# Editing a nanobody against an Actinomycetota DNA-binding protein

An arginine reached out from a strand of the target, a DNA-binding protein from Actinomycetota, toward both CDR1 and CDR3 of a 113-residue nanobody. Nothing was measured in a lab: the structures were predicted, and each effect was called from a computed interface score.

Target: MSLKPIDPEIMELAEGEVRLLGGRCGSCGEITFPRRDSCPTCGADGVQPVRLADRGVLWSWTIQRFPPPSPPYLPDGDDFTPFGLGYVELPGEVIVETRLTESDPARLHIGMPMRLTGVEVPAETDSAAITFAFAPEHEEGS

Starting nanobody: EVQLVESGGGVVQPGGSLRLSCVASRIILSSSDVAWYRQTPGNQRDWLATIFVGDFKLYADSVKGRFTVSRDNAKNTVYLQMNSLRPEDTALYYCRDNTNGYWGQGTLVTVSS

This is the structural model for those sequences.
Amino acid sequence: MSLKPIDPEIMELAEGEVRLLGGRCGSCGEITFPRRDSCPTCGADGVQPVRLADRGVLWSWTIQRFPPPSPPYLPDGDDFTPFGLGYVELPGEVIVETRLTESDPARLHIGMPMRLTGVEVPAETDSAAITFAFAPEHEEGS
Amino acid sequence: EVQLVESGGGVVQPGGSLRLSCVASRIILSSSDVAWYRQTPGNQRDWLATIFVGDFKLYADSVKGRFTVSRDNAKNTVYLQMNSLRPEDTALYYCRDNTNGYWGQGTLVTVSS
Repeated sequence: MSLKPIDPEIMELAEGEVRLLGGRCGSCGEITFPRRDSCPTCGADGVQPVRLADRGVLWSWTIQRFPPPSPPYLPDGDDFTPFGLGYVELPGEVIVETRLTESDPARLHIGMPMRLTGVEVPAETDSAAITFAFAPEHEEGS
Repeated sequence: EVQLVESGGGVVQPGGSLRLSCVASRIILSSSDVAWYRQTPGNQRDWLATIFVGDFKLYADSVKGRFTVSRDNAKNTVYLQMNSLRPEDTALYYCRDNTNGYWGQGTLVTVSS
């Protein structure tokens, strides 16, 4: 209807909310992200889609402070904005590689609670595309 | 406890404008994805707009270009500016903290001559 997910096989947008889609093996219960056609642990074919948790803990992070070194990256007219990259552990499920909405290293620490949100990415059409990110979970309690 | 309170509804003529407010207590809306929905009797709630934590905004096609969602962090408030209102916009309007799952009680908008 409005925006579409960057990859509908790994995420969905329902009622204006972002959700992650993984895979659960019907034989051994292994959870993967992205979902695979067969289980990487036991080899079974019965991997079913599963909606993953929308909260987890920061497992690791880095900050991309510079444009990638690949040509033709030129700074004429466009400033690079640093962004956070990291891994978020979803409890009892899987570790997800993700963009982080927080880019200040003083505000990030291993084990901090994180929650799923959506961010805009450029689209080739009039539509914007949405991808997922994790944000620090605030804070009504801090 | 946690409350979301919508306000700004009322009766307006077609083509008119209203600004709805969603004020929160005991939670911080700037840390949440916040959305607006509307409902007419006998129908499911329709999603209208979401403002994500990073201030990225999504709109349903039915309201894109006419409605604008925004937030004022100093007032812990999310707004829905509704322009070019039509009779089919008549509904009960709700805000929801989609991150934490809290609903407001709704504010009524009636678009009528």

Numbering is sequential along each chain rather than by an antibody scheme, making that target arginine Arg115. Each round was compared with the parent, the best design so far. Edited residues belong to the binder, and the residues they touch belong to the target.

## The CDR2 aromatics and nearby polar contacts

Round 1 combined Phe52Asp and Phe56Tyr in CDR2. Phe52 had rested on Val18, Gly118 and Ile130, and Phe56 on Leu3, Val119, Glu120 and Ile130. The variant ranked far lower and could not be placed reliably. A carboxylate on this largely nonpolar patch was probably costly, though the edits were not separated here.

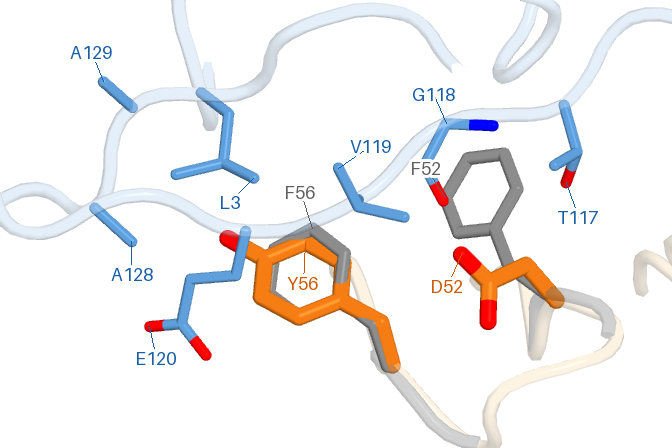
Phe52Asp and Phe56Tyr, overlaid on the parent's pose near target Leu3, Gly118 and Val119, with old side chains gray, new ones orange and target residues blue. The close-ups each come from a single predicted structure, whose polar contacts are dashed; the text goes by what most predictions agree on, which may be fewer bonds.

Round 2 tried Asn100Asp in CDR3, where the amide had hydrogen-bonded to Arg55. The ranking was essentially unchanged, and the parent stayed. Asp100 formed a salt bridge with Arg55, whose benefit may have been offset by the cost of stripping water from the charges.

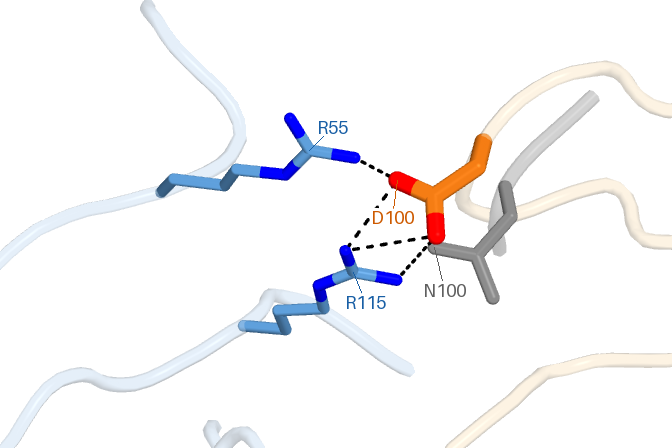
Asn100Asp with target Arg55 and Arg115.

Round 3 paired Asp33Gly in CDR1 with Thr50Phe in CDR2. Asp33 had hydrogen-bonded to Thr117, and Thr50 to the backbone of Gly16. This design was far inferior by the score, with no dependable binding position. Neither new side chain could supply those bonds, and the ring may also have been too bulky.

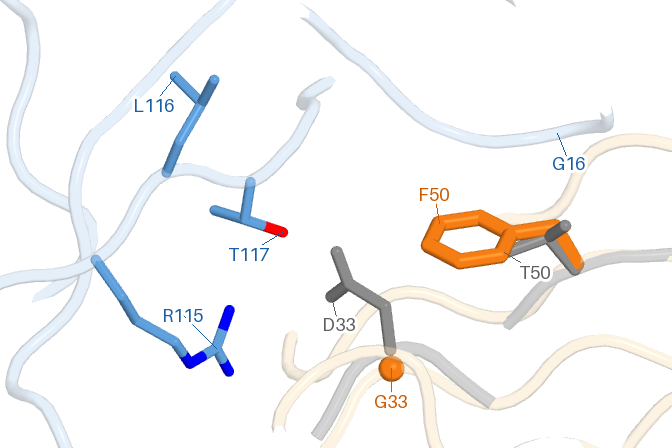
Asp33Gly and Thr50Phe, overlaid on the parent's pose near target Gly16, Arg115 and Thr117.

Round 4 made Phe56Tyr alone, altering the ring that lay against Leu3, Val119, Glu120 and Ile130. It ranked lower, and its placement was uncertain. The added hydroxyl may have lacked room or a partner. The steeper fall in round 1 suggested that Phe52Asp had carried a cost of its own.

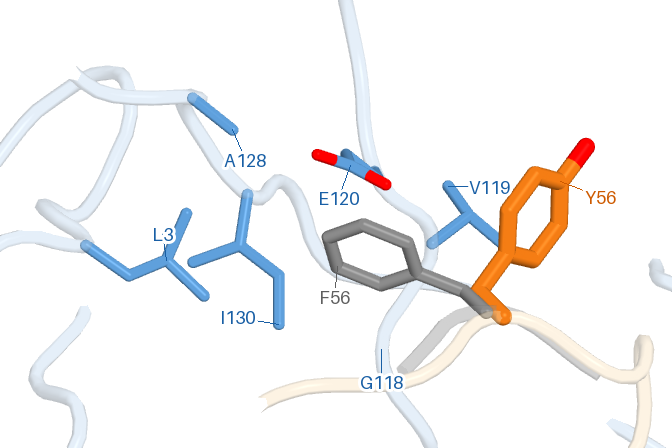
Phe56Tyr with target Leu3, Val119, Glu120 and Ile130.

In round 5, Phe56Gly removed that ring, while Thr99Asn replaced a CDR3 residue that leaned on Arg115 and bonded to Arg55 through its backbone. The pair was predicted to bind more tightly and became the parent. Gly56 only grazed the target, while Asn99 kept the old contacts and added a hydrogen bond to Arg115. The backbone of binder Val53 also bonded to Thr117. A freer CDR2, the new amide or both could explain the gain.

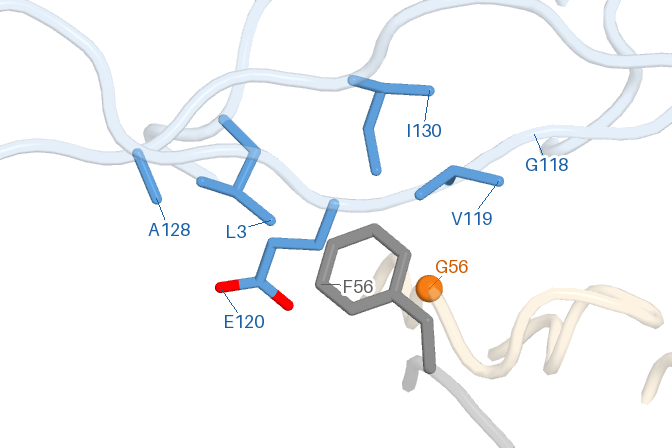
Phe56Gly with target Leu3, Gly118, Glu120 and Ile130.

## Around target Arg115 and its strand

Round 6 brought Ser31Leu and Asn99Ile. Ser31 in CDR1 had touched His138 and bonded to Arg115 through its backbone, while Asn99 had bonded to both Arg55 and Arg115. Together the edits were expected to hurt. Leu31 merely brushed His138, Ile99 bonded to the arginines only through its backbone, and binder Val53 let go of Thr117. Hydrocarbon side chains may have suited this polar region poorly.

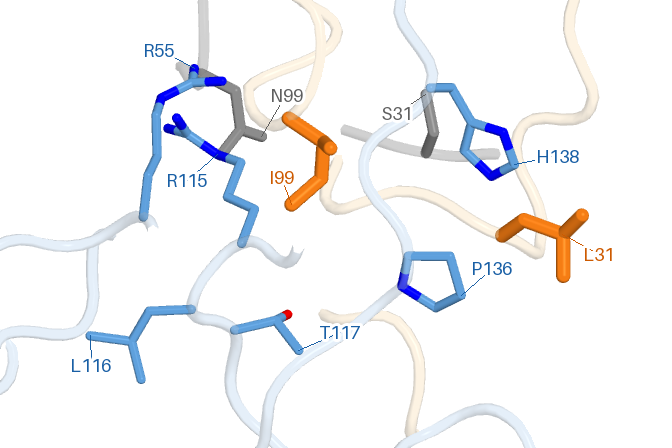
Ser31Leu and Asn99Ile with target Arg55, Arg115 and His138.

Round 7 tested Gly54Leu in CDR2, where glycine had skimmed Thr117, Gly118 and Val119. The design ranked far higher and took over as parent. Leu54 settled against Thr101, probably burying surface that glycine had left uncovered. The gain came even though binder Val53 lost its backbone bond to Thr117.

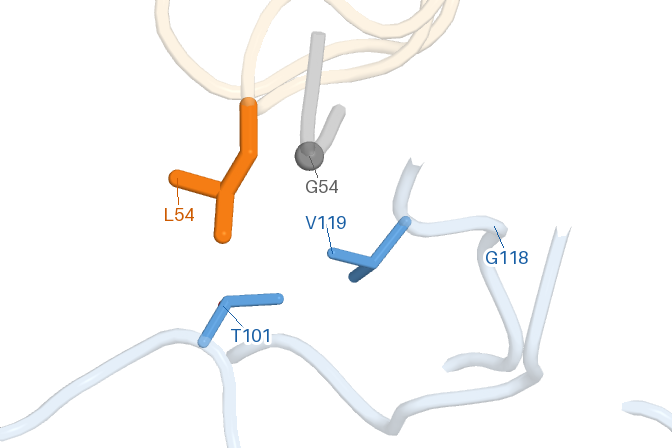
Gly54Leu with target Thr101, Gly118 and Val119.

Round 8 introduced Ser31Tyr at a residue whose backbone bonded to Arg115. The score hardly moved, and the edit was not kept. Tyr31 preserved that bond and lay against His138, a contact perhaps too exposed to add much.

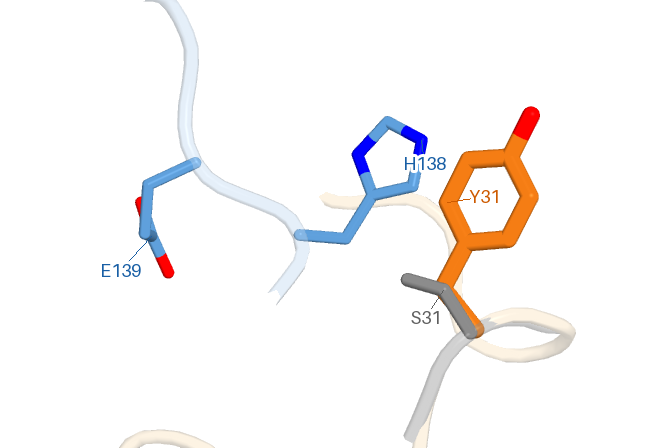
Ser31Tyr with target His138 and Glu139.

## The Gly16 loop and the target's two ends

Round 9 made Thr50Val, changing a residue that sat against Gly16 and hydrogen-bonded to its backbone. Binding was predicted to be weaker. Val50 still touched Gly16 but made no bond, and binder Trp47 and Leu58 lost contact with Met1. Since valine is nearly the same shape as threonine, the missing hydroxyl was the likely cause.

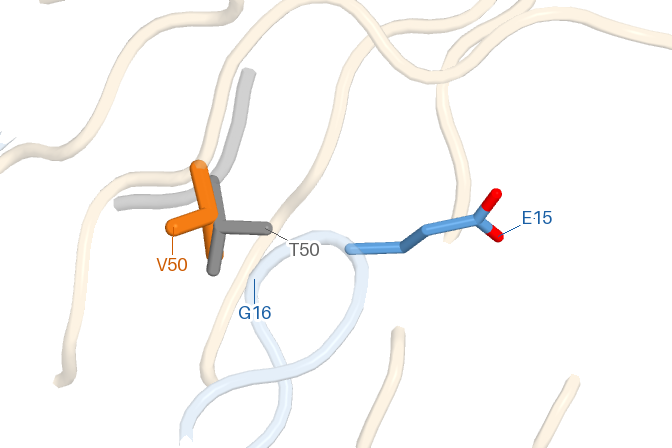
Thr50Val with target Glu15 and Gly16.

Round 10 joined Ser30Trp to Asn99Lys. Ser30 had no persistent partner, whereas Asn99 bonded to Arg55 and Arg115. The result ranked far below the parent. Trp30 found no partner either. Lys99 gained a salt bridge to Glu139 and a bond to the Glu137 backbone, but lost the bond to Arg115. Binder Tyr59 also lost its backbone pairing with Ser2. A positive charge beside the target's arginines may have been unfavorable, though the tryptophan could not be ruled out.

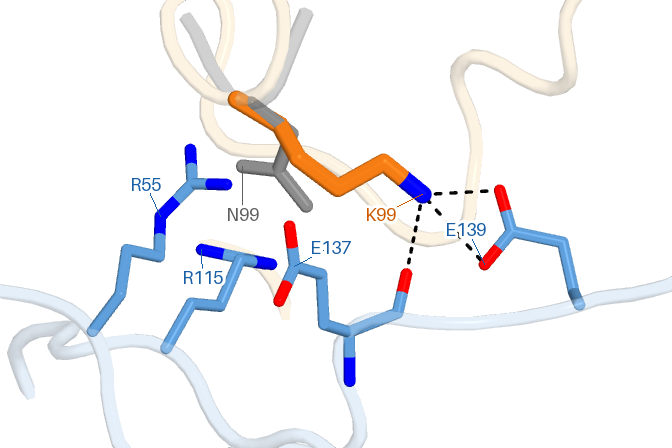
Asn99Lys with target Arg55, Arg115, Glu137 and Glu139.

The edits in round 11 were Asp33Trp and Leu58Asn. Asp33 had formed a salt bridge with Arg115 and a hydrogen bond with Thr117, while Leu58 in CDR2 had nestled among Met1, Leu3, Leu13, Gly16 and Ile130. Predicted binding was much weaker, and no trustworthy arrangement emerged. A bulky ring in a polar site and an amide in a greasy one were both plausible causes.

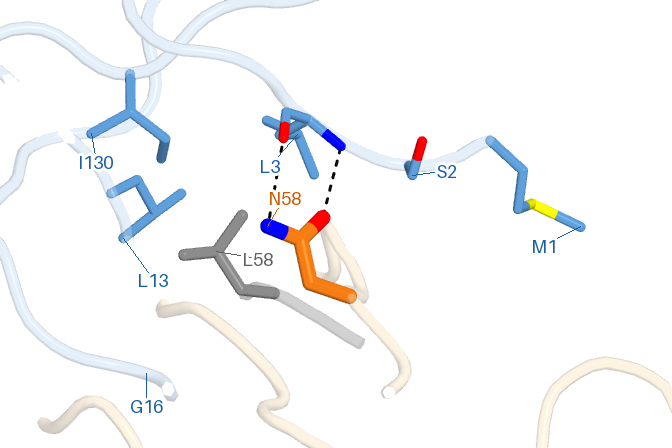
Leu58Asn with target Met1, Leu3, Leu13 and Ile130.

Round 12 combined Ser32Arg with Asn100Asp. Ser32 in CDR1 had only brushed Arg115, and Asn100 by now had no lasting contact. The design was superior by the score, and both edits were carried forward. Arg32 formed a salt bridge with Glu139, and binder Asn99 gained a bond to the Glu137 backbone. Asp100 sat near the like charge of Glu137. The salt bridge seemed the likelier source of the gain, but it was not tested alone.

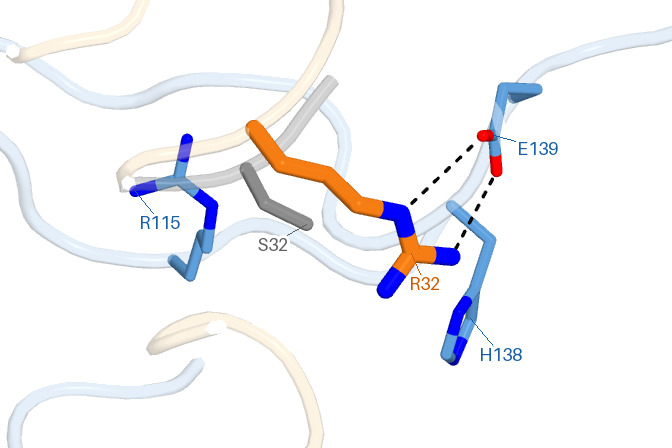
Ser32Arg with target Arg115, His138 and Glu139.

## CDR2 and its neighbouring loops

Round 13 tried Val53Leu, enlarging a CDR2 residue that rested on Thr101. It ranked lower. Leu53 reached Thr117 and Ala135 as well, but binder Trp47 and Leu58 left Met1, and binder Tyr59 lost its backbone pairing with Ser2. The extra bulk may have shifted the nanobody at the expense of those distant contacts.

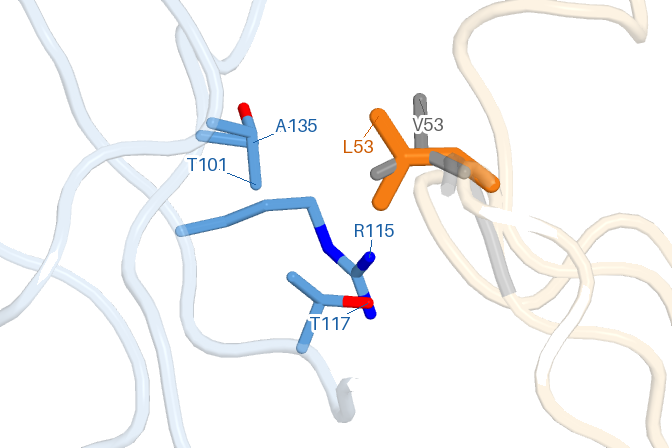
Val53Leu with target Thr101, Thr117 and Ala135.

Round 14 made Arg32Asp and Leu54Thr. Arg32 had paired with Glu139, and Leu54 had covered Thr101 and Val119. The combination was expected to hurt badly. Asp32 scarcely reached Glu137, and the salt bridge was gone. Thr54 kept Val119 and bonded to the Gly118 backbone, but left Thr101. An acid facing an acidic loop and reduced nonpolar burial could each have contributed.

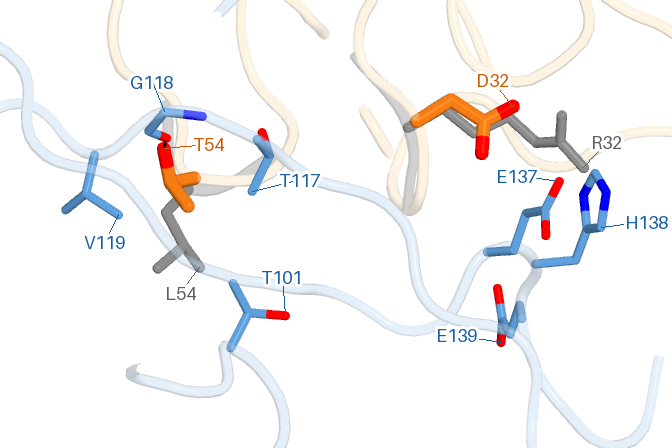
Arg32Asp and Leu54Thr with target Thr101, Val119, Glu137 and Glu139.

Round 15 tested Tyr59Pro and Asp100Asn. Tyr59 in CDR2 had paired backbone to backbone with Ser2, and Asp100 had lain near Glu137. The variant was inferior by the score. Pro59 held no stable contact, Asn100 just grazed His138, and binder Arg32 lost its bridge to Glu139. Proline lacks a backbone NH, which may have broken the Ser2 pairing, and removing the like charge did not rescue the design.

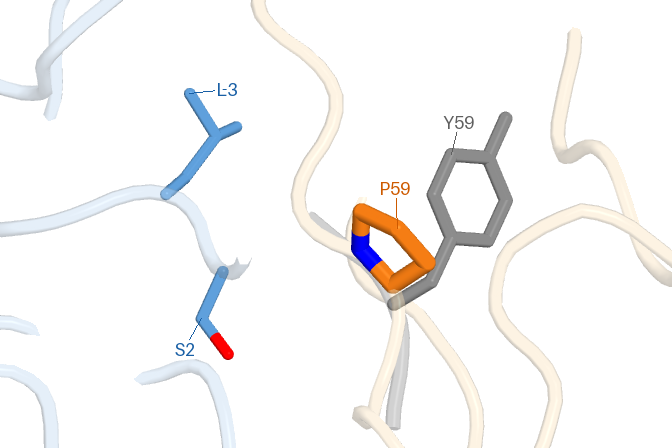
Tyr59Pro with target Ser2 and Leu3.

Round 16 paired Leu58Ile with Asn99Pro. Leu58 had touched Met1, Leu3, Leu13 and Gly16, while Asn99 had bonded to Arg55, Arg115 and Glu137. The design ranked lower. Ile58 gave up Met1 and Leu13 and picked up Ile130, and Pro99 kept only the Arg55 bond and its packing on Arg115. Either the altered branching or the lost hydrogen bonds could have been responsible.

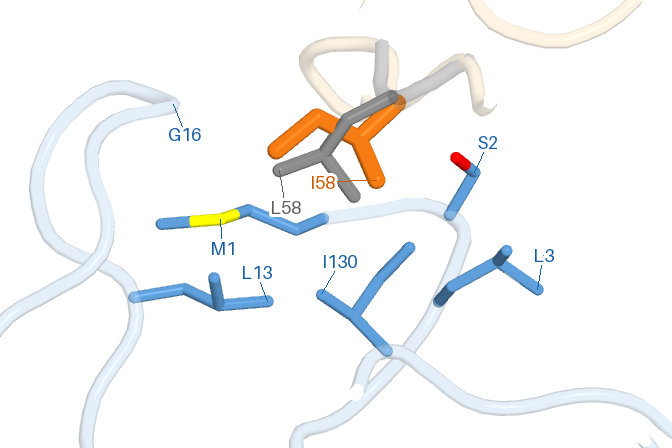
Leu58Ile with target Met1, Leu3, Leu13 and Ile130.

## The whole complex

The best design came from round 12 and carried Ser32Arg, Gly54Leu, Phe56Gly, Thr99Asn and Asn100Asp. It ranked far higher than the start, and its interface was predicted with confidence.

Final nanobody: EVQLVESGGGVVQPGGSLRLSCVASRIILSSRDVAWYRQTPGNQRDWLATIFVLDGKLYADSVKGRFTVSRDNAKNTVYLQMNSLRPEDTALYYCRDNNDGYWGQGTLVTVSS

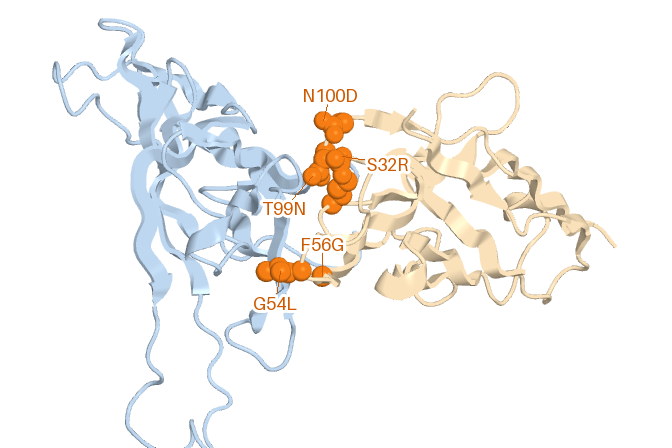
The final complex, with the target pale blue, the binder pale orange and the changed side chains as orange spheres.

## What this target wants

The predictions favored nonpolar cover on the target's uncharged patches. The clearest case was binder Leu54 on target Thr101 and Val119, with the compact Val53 beside it. Binder Phe52 on target Val18 and Ile130, and binder Leu58 on target Leu3 and Leu13, fitted the same pattern.

At the polar sites, they favored matched partners: the binder's Thr50 hydroxyl for the target's Gly16 backbone, binder Asp33 and Asn99 for target Arg115, and binder Arg32 for target Glu139. They also favored keeping the backbone pairing between binder Tyr59 and target Ser2. Apart from position 50, these preferences were inferred largely from paired edits.

The single edits to avoid, by the predictions, were valine at binder position 50, leucine at 53 and tyrosine at 56, where glycine sufficed. Less certainly, they argued against an acid at 32 or 52, polar side chains at 54 or 58, proline at 59, and replacing Asp33 or Asn99. Added contacts were not enough on their own: Tyr31 and the Asp100 salt bridge each left the ranking about where it was.